Side-chain swaps in a minibinder against a DNA-packaging protein

A tryptophan on a loop near the end of the chain marks an otherwise mostly helical site on the target, a DNA-packaging protein from Paracoccaceae. The binder is an 82-residue helical miniprotein. All structures and binding effects here are computed, and none is measured.

Target sequence: MTAPTLAGLQDHLSFTDDMAGYDVALLEQMLGAATATIERRLGFAVAVQFPAGWPDPLLLAVNMLAAHWYENREVTGAEAREIPFGVADIISDFRDWSF

Starting binder: SRELRYALRDLMYILKFIIEIDDVALRKQAIKYFERYLNHNEDLFEEEFLRKAKERLEILKAATTEEEVKKAAQDLKDYLSQ

Predicted starting complex, target first:
């Protein structure tokens, strides 16, 4: 059953094998926060709605958001809280399922 | 600008997804996400750069074989990264 993973985020960031130990705790934090944020915006737990596993577009959305925060980890204020349009667009597609 | 840099990174991440996915329907869906993102952020891009990016996007949208899709997506990704 697929779900957001550190390895998936590292692949998204194009980490090579020798980079596998880079910022592991921080990336796991960003991944967890991104996952929680996306589920809150969706209004449902993805594993409940999609018991066969996370749809690939939602995995892309999680990885994009986690990468965004990882790359901007020193930014504070309103810009730090804003969800990139690409992430919001994917979320919008899946919110229609929750009828 | 910082906003432009971040938009380019996100666009390139979507193209990386398109290149790596084997599912035809998911690739078509991701191409639509790329196009919407680009259109939403048009004001961030210099006009000629945007025009050239959109030309390459049309090649990607018109691609029919897996090899053509991956090549067009890679070409567009390379263009955005310069």
């Amino acid at each position: 059953m697929t779900a957001p993973t550190l390895a998936g985020l590292q692949d998204h960031l194009s980490f090579t094998d020798d980079m596998a130990g880079y910022d592991v705790a921080l990336l796991e934090q960003m991944l967890g926060a991104a996952t929680a944020t996306i589920e809150r915006r969706l209004g449902f737990a993805v594993a409940v709605q999609f018991p066969a596993g996370w749809p690939d577009p939602l995995l892309l959305a999680v990885n994009m958001l986690a990468a965004h925060w990882y790359e901007n980890r020193e930014v504070t204020g309103a810009e730090a809280r804003e969800i990139p349009f690409g992430v919001a667009d994917i979320i919008s597609d899946f919110r229609d399922w929750s009828f | 600008s910082r906003e432009l840099r971040y938009a380019l990174r996100d666009l390139m991440y979507i193209l990386k997804f398109i290149i790596e996915i084997d599912d035809v329907a998911l690739r078509k869906q991701a191409i639509k996400y790329f196009e919407r993102y680009l259109n939403h952020n048009e004001d961030l891009f210099e006009e000629e750069f945007l025009r050239k990016a959109k030309e390459r996007l049309e090649i990607l949208k018109a691609a029919t074989t897996e090899e053509e899709v991956k090549k067009a997506a890679q070409d567009l990704k390379d263009y955005l990264s310069q």

At the start, binder helix 1 runs past target H12, L60, M64 and E71, while helix 2 meets target P57, F85, I90 and D93. Each step makes one or more swaps in the baseline, the best binder so far.

Step 1. Predicted affinity following N41Q turns out much higher. On helix 2, both asparagine and the longer glutamine only graze target F85, so the contacts do not explain the gain. Q41 joins the baseline.

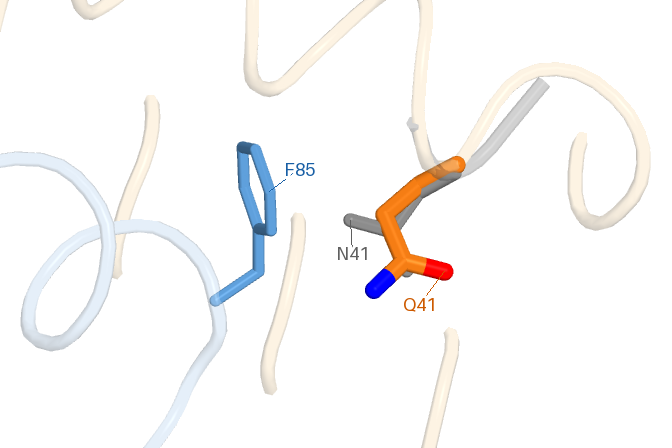
N41Q beside target F85, with the old side chain gray, the new one orange and the target residue blue. Here and below, any dashes link polar atoms that lie close in one sampled model; a bond that most other predictions lack is treated as absent in the text.

Step 2. With I21M, Q29M and L57A in the binder, computed affinity falls sharply. Loop residue M21 settles against target D56, and M29 on helix 2 against target P57, where the old side chains hardly reach. Position 57 on helix 3 has no lasting target contact either way. Its shorter side chain may weaken the binder's fold, but the three effects cannot be separated here. The baseline stays.

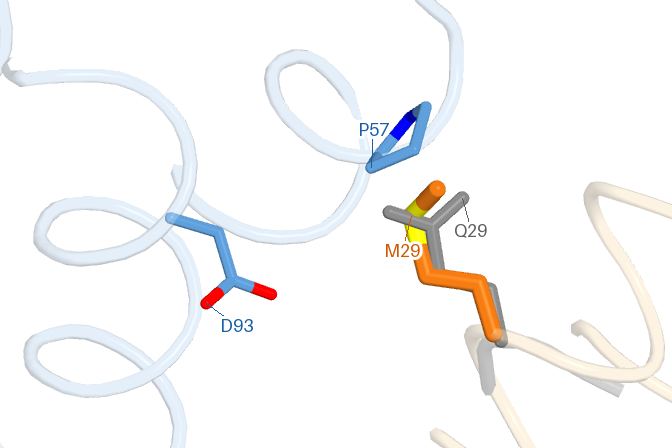
Q29M with target P57 and D93.

Step 3. Variant A30M shows a large loss in predicted affinity. The helix 2 alanine makes no steady contact, whereas methionine reaches target P57. Binder Y13 and I14 pick up target L60, but Y13 loses target A67 and its hydrogen bond to target E71, and I14 leaves target M64. The added bulk may unsettle helix 1 in this background. The swap is dropped.

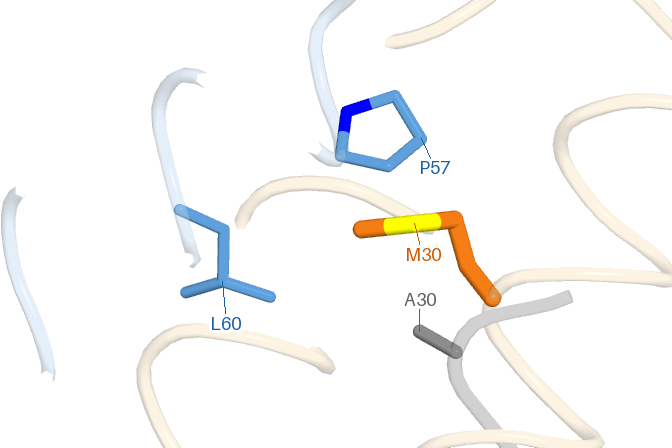
A30M with target P57 and L60.

Step 4. Following I14M, I21M and Q29M, the modelled complex is much less stable. M14 on helix 1 keeps target M64 and adds L60, M21 rests on target D56, and M29 finds target F94. Binder Y6, R9 and Y13 lose packing against target N72, E71 and A67, respectively, which may outweigh the additions. None of the swaps is kept.

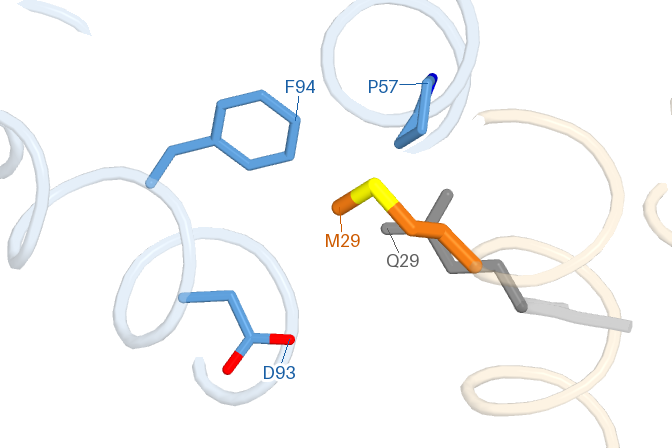
Q29M with target P57, D93 and F94.

Step 5. Q74K is predicted to give a much looser binder than the baseline. Neither side chain at this helix 4 position holds a target contact. The swap adds positive charge, and binder I21 now rests on target D56, but the contacts offer no clear cause. Q74 stays.

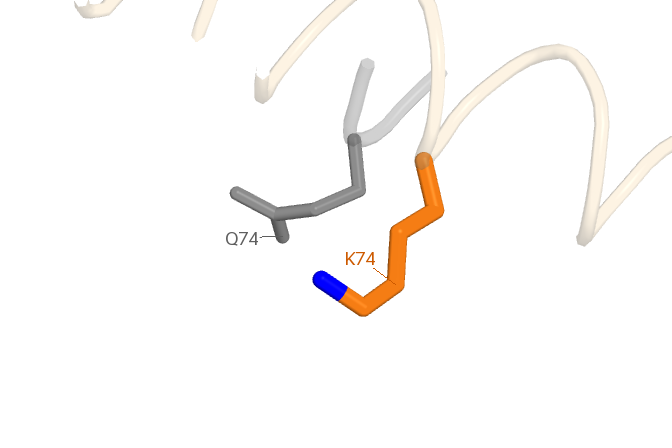
Q74K, with no target residue near enough to draw.

Step 6. Computed affinity after Y33I comes out far lower. On helix 2, tyrosine lies against target I90 and D93 and hydrogen-bonds to D93. The variant cannot be placed reliably on the target. Isoleucine lacks both the broad ring and the hydroxyl, which probably suit this partly nonpolar, partly acidic patch. Y33 stays.

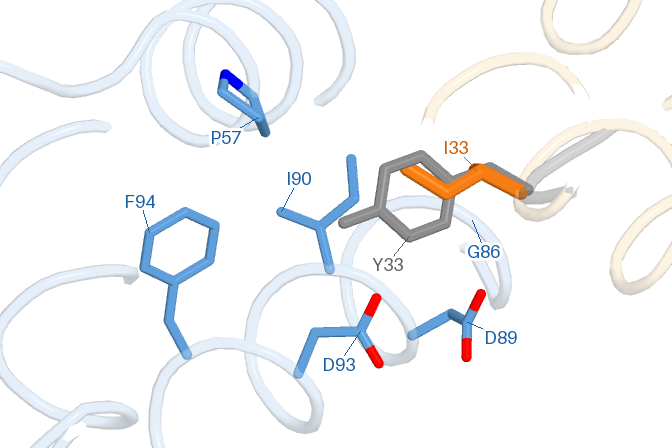
Y33I with target P57, G86, D89, I90, D93 and F94.

Step 7. When Y13S, Q29M and A30M go in, predicted affinity roughly holds. On helix 1, serine gives up the tyrosine's contacts with target A67 and E71, but stays against target H12 and hydrogen-bonds to it. M29 meets target F94, and M30 covers target P57 and L60. Gains and losses may cancel, and the baseline is unchanged.

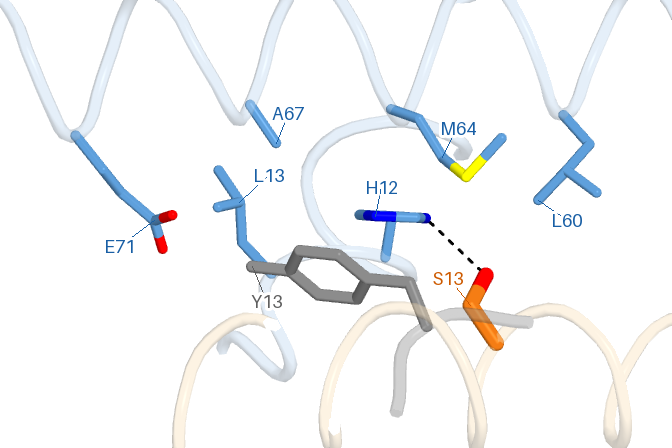
Y13S with target H12, L13, L60, M64, A67 and E71.

Step 8. The variant with Y6S, F17V and Y37S shows a large loss in computed affinity. Y6 on helix 1 lies against target H68 and N72 and hydrogen-bonds to N72, whereas S6 offers only a hydrogen bond to H68. Further along that helix, F17 covers target D56 and L60, but V17 just brushes L60. On helix 2, S37 scarcely reaches target F85 and G86, where Y37 rests. Lost aromatic surface is a likely cause, though no single ring can be blamed. All three rings stay.

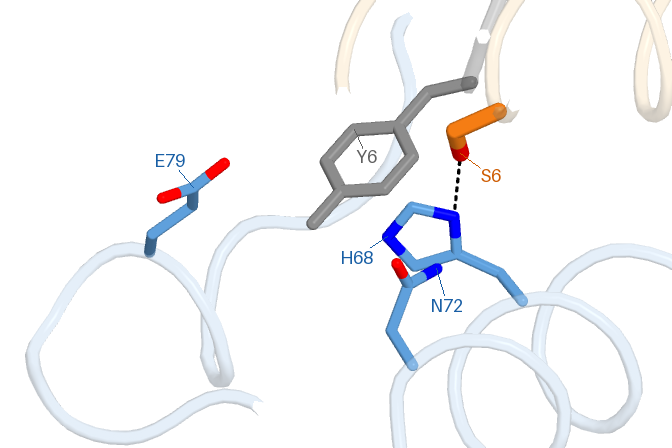
Y6S with target H68, N72 and E79.

Step 9. Following E3D, R9E and K32A, the complex is predicted to be far less stable. No dependable binding arrangement emerges. In the baseline, E3 on helix 1 and K32 on helix 2 have no steady partners on the target, while R9 on helix 1 forms a salt bridge with target E71. Reversing that charge plausibly causes repulsion, although the swap is not tested alone. The set is discarded.

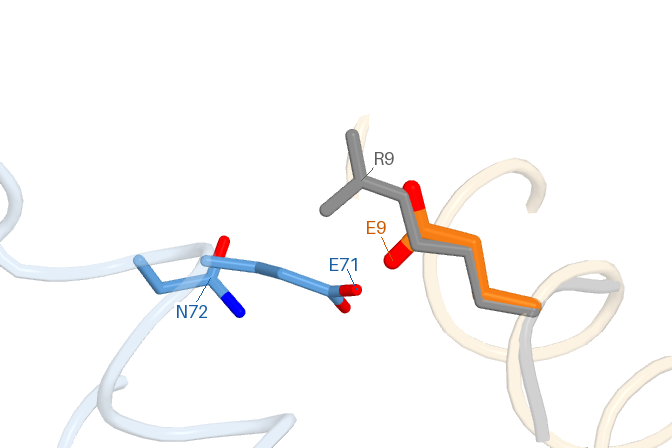
R9E laid onto the earlier design's pose, with target E71 and N72.

Step 10. Q29M alone is expected to make a much looser binder. Glutamine only skims target P57 and D93, while methionine sits against P57. Binder K32 gains a salt bridge to target D93, and binder Y33 reaches target D89. These added contacts do not account for the loss, though a polar side chain may be preferable so near an aspartate. The baseline stands.

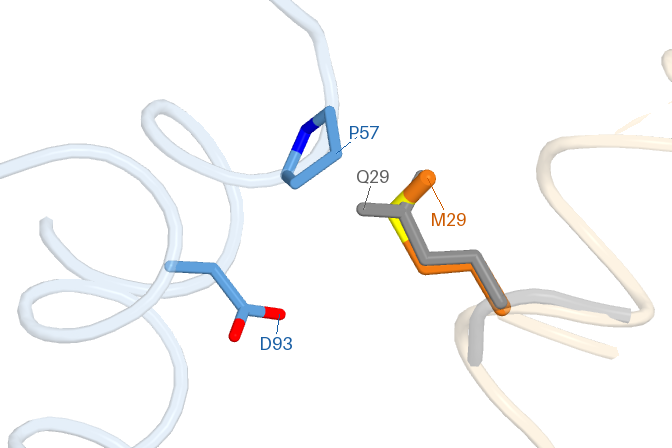
Q29M with target P57 and D93.

Step 11. Predicted affinity following Y13S, I21M and A30M turns out higher. S13 trades target A67 and E71 for a hydrogen bond to target H12, M21 closes onto target D56, and M30 spans target P57 and L60. The binder shifts: its D10 hydrogen-bonds to target H12, its I14 meets target L60, and its Y6 moves from target H68 and N72 to E71. Since A30M alone fares badly, a smaller residue 13 may help the binder accommodate it. All three swaps enter the baseline.

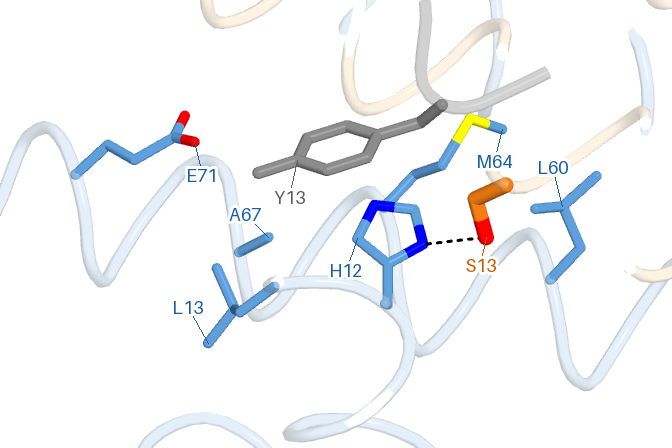
Y13S with target H12, L13, L60, M64, A67 and E71.

Step 12. With D10L, M21L and H40Y in the binder, modelled affinity drops steeply. In the baseline, D10 on helix 1 hydrogen-bonds to target H12 and touches target M64, M21 lies on target D56, and H40 on helix 2 meets target F85. The variant's placement is too uncertain to assign contacts. Leucine cannot make the aspartate's hydrogen bond, which is one possible cause. Nothing carries forward.

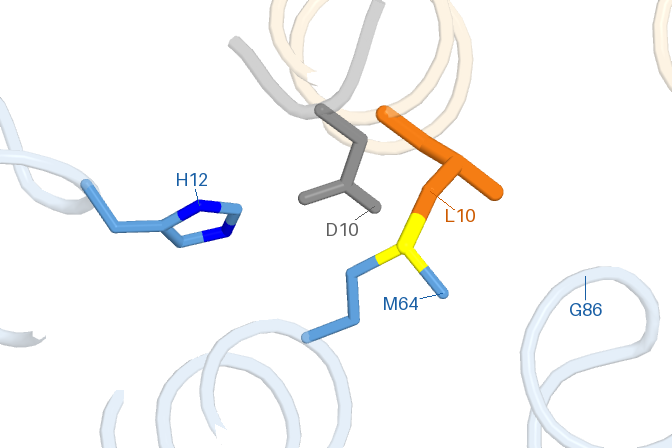
D10L with target H12, M64 and G86.

Step 13. The variant with Y6R, F17L and K70R gives a large predicted loss in affinity. R6 leaves target E71 and only grazes target H68 and P84. L17 keeps target D56 and L60 but misses L59, and position 70 on helix 4 remains off the interface. Binder M21, M30 and Y33 also lose contacts, suggesting a poorer fit around target D56, P57 and L60. The baseline stays.

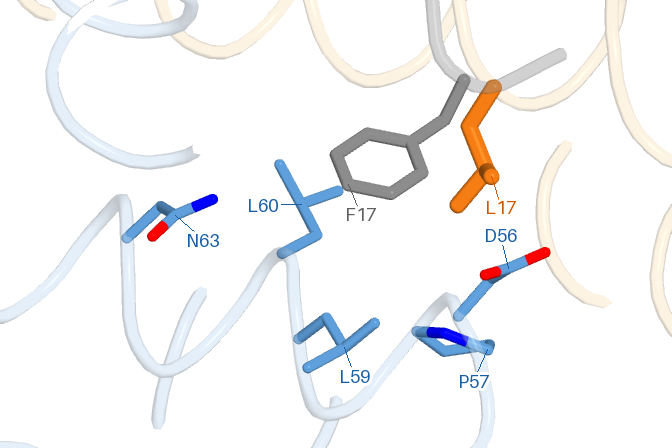
F17L with target D56, P57, L59, L60 and N63.

Step 14. Following F17K, the computed complex is much less stable. Lysine makes a salt bridge with target D56 but gives up target L59 and L60, and binder K16 loses its packing against target D11. The charge pair apparently cannot replace a ring lying on two leucines. F17 stays.

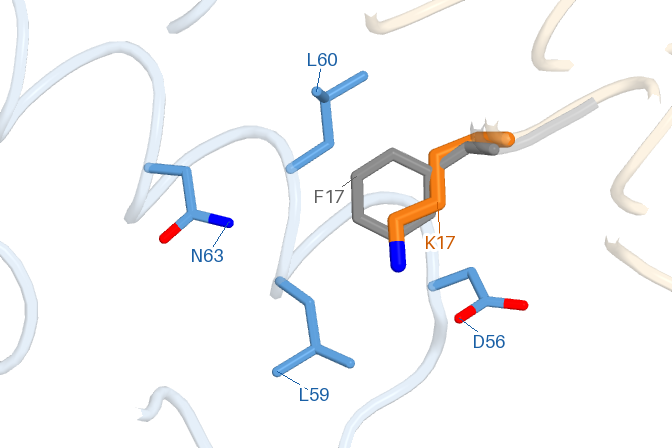
F17K with target D56, L59, L60 and N63.

Step 15. F17Y, L26I and Y33F together are predicted to make a far looser binder. Y17 loses target L59, while I26 on helix 2 keeps target P57 and adds W97. F33 moves from target P57 and D93 toward M64 and G86, with no hydroxyl to bond to D93. Hydroxyl placement may matter on either ring, but neither swap is isolated. The set is dropped.

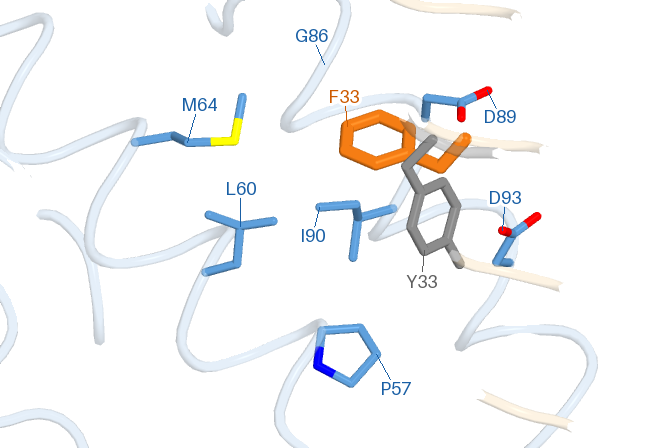
Y33F with target P57, L60, M64, G86, D89, I90 and D93.

Step 16. Computed affinity after R9T, I14M and Q29H comes out higher. T9 keeps target H12 but loses target L13 and the salt bridge to E71, so that bridge appears dispensable here. M14 reaches target M64 as well as L60. Where glutamine only skims target D93, H29 hydrogen-bonds to it and rests against target W97. A polar ring seems well suited to an acid beside a tryptophan, though the credit belongs to the set. All three are kept.

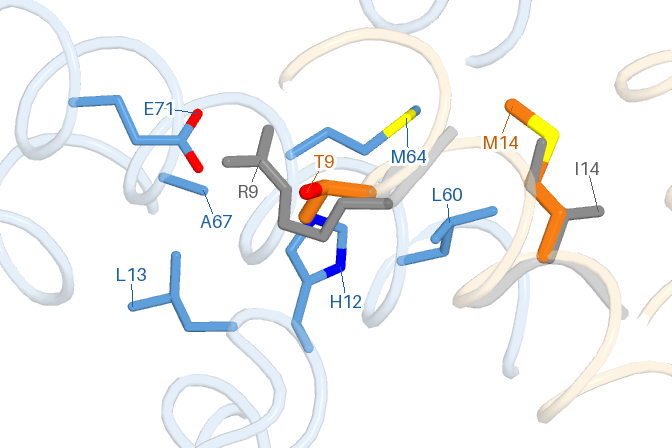
R9T and I14M with target H12, L13, L60, M64, A67 and E71.

The best design overall is the one from step 16, carrying R9T, Y13S, I14M, I21M, Q29H, A30M and N41Q. It is predicted to bind far better than the start, and its interface is modelled with confidence.

Final binder: SRELRYALTDLMSMLKFIIEMDDVALRKHMIKYFERYLNHQEDLFEEEFLRKAKERLEILKAATTEEEVKKAAQDLKDYLSQ

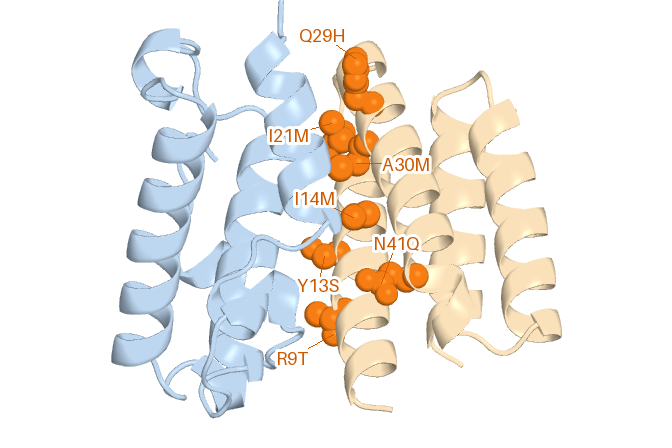
The whole final complex, with the target pale blue, the binder pale orange and side chains that differ from the start as orange spheres.

The predictions favor a nonpolar center with polar partners on either side. Binder M14, F17, M21, L26 and M30 together cover target D56, P57, L59, L60 and M64, and every variant that replaces F17 fares much worse. On one side, binder T9, D10 and S13 offer short polar side chains to target H12. On the other, binder H29 and Y33 combine ring packing with hydrogen bonds to target D93, while binder K32 and R36 pair with target D93 and D89. Binder Y37 and H40 cover target G86 and F85, and glutamine is favored at nearby position 41 for reasons the contacts leave open.

The predictions argue against lysine at binder positions 17 and 74, isoleucine at 33 and methionine at 29. With less certainty about the individual swaps, they also disfavor stripping several aromatic rings, placing an acid at 9 or removing the acid at 10. Added contact alone is a poor guide: methionine at 30 lowers predicted affinity by itself, and is favored only in the company of S13 and M21.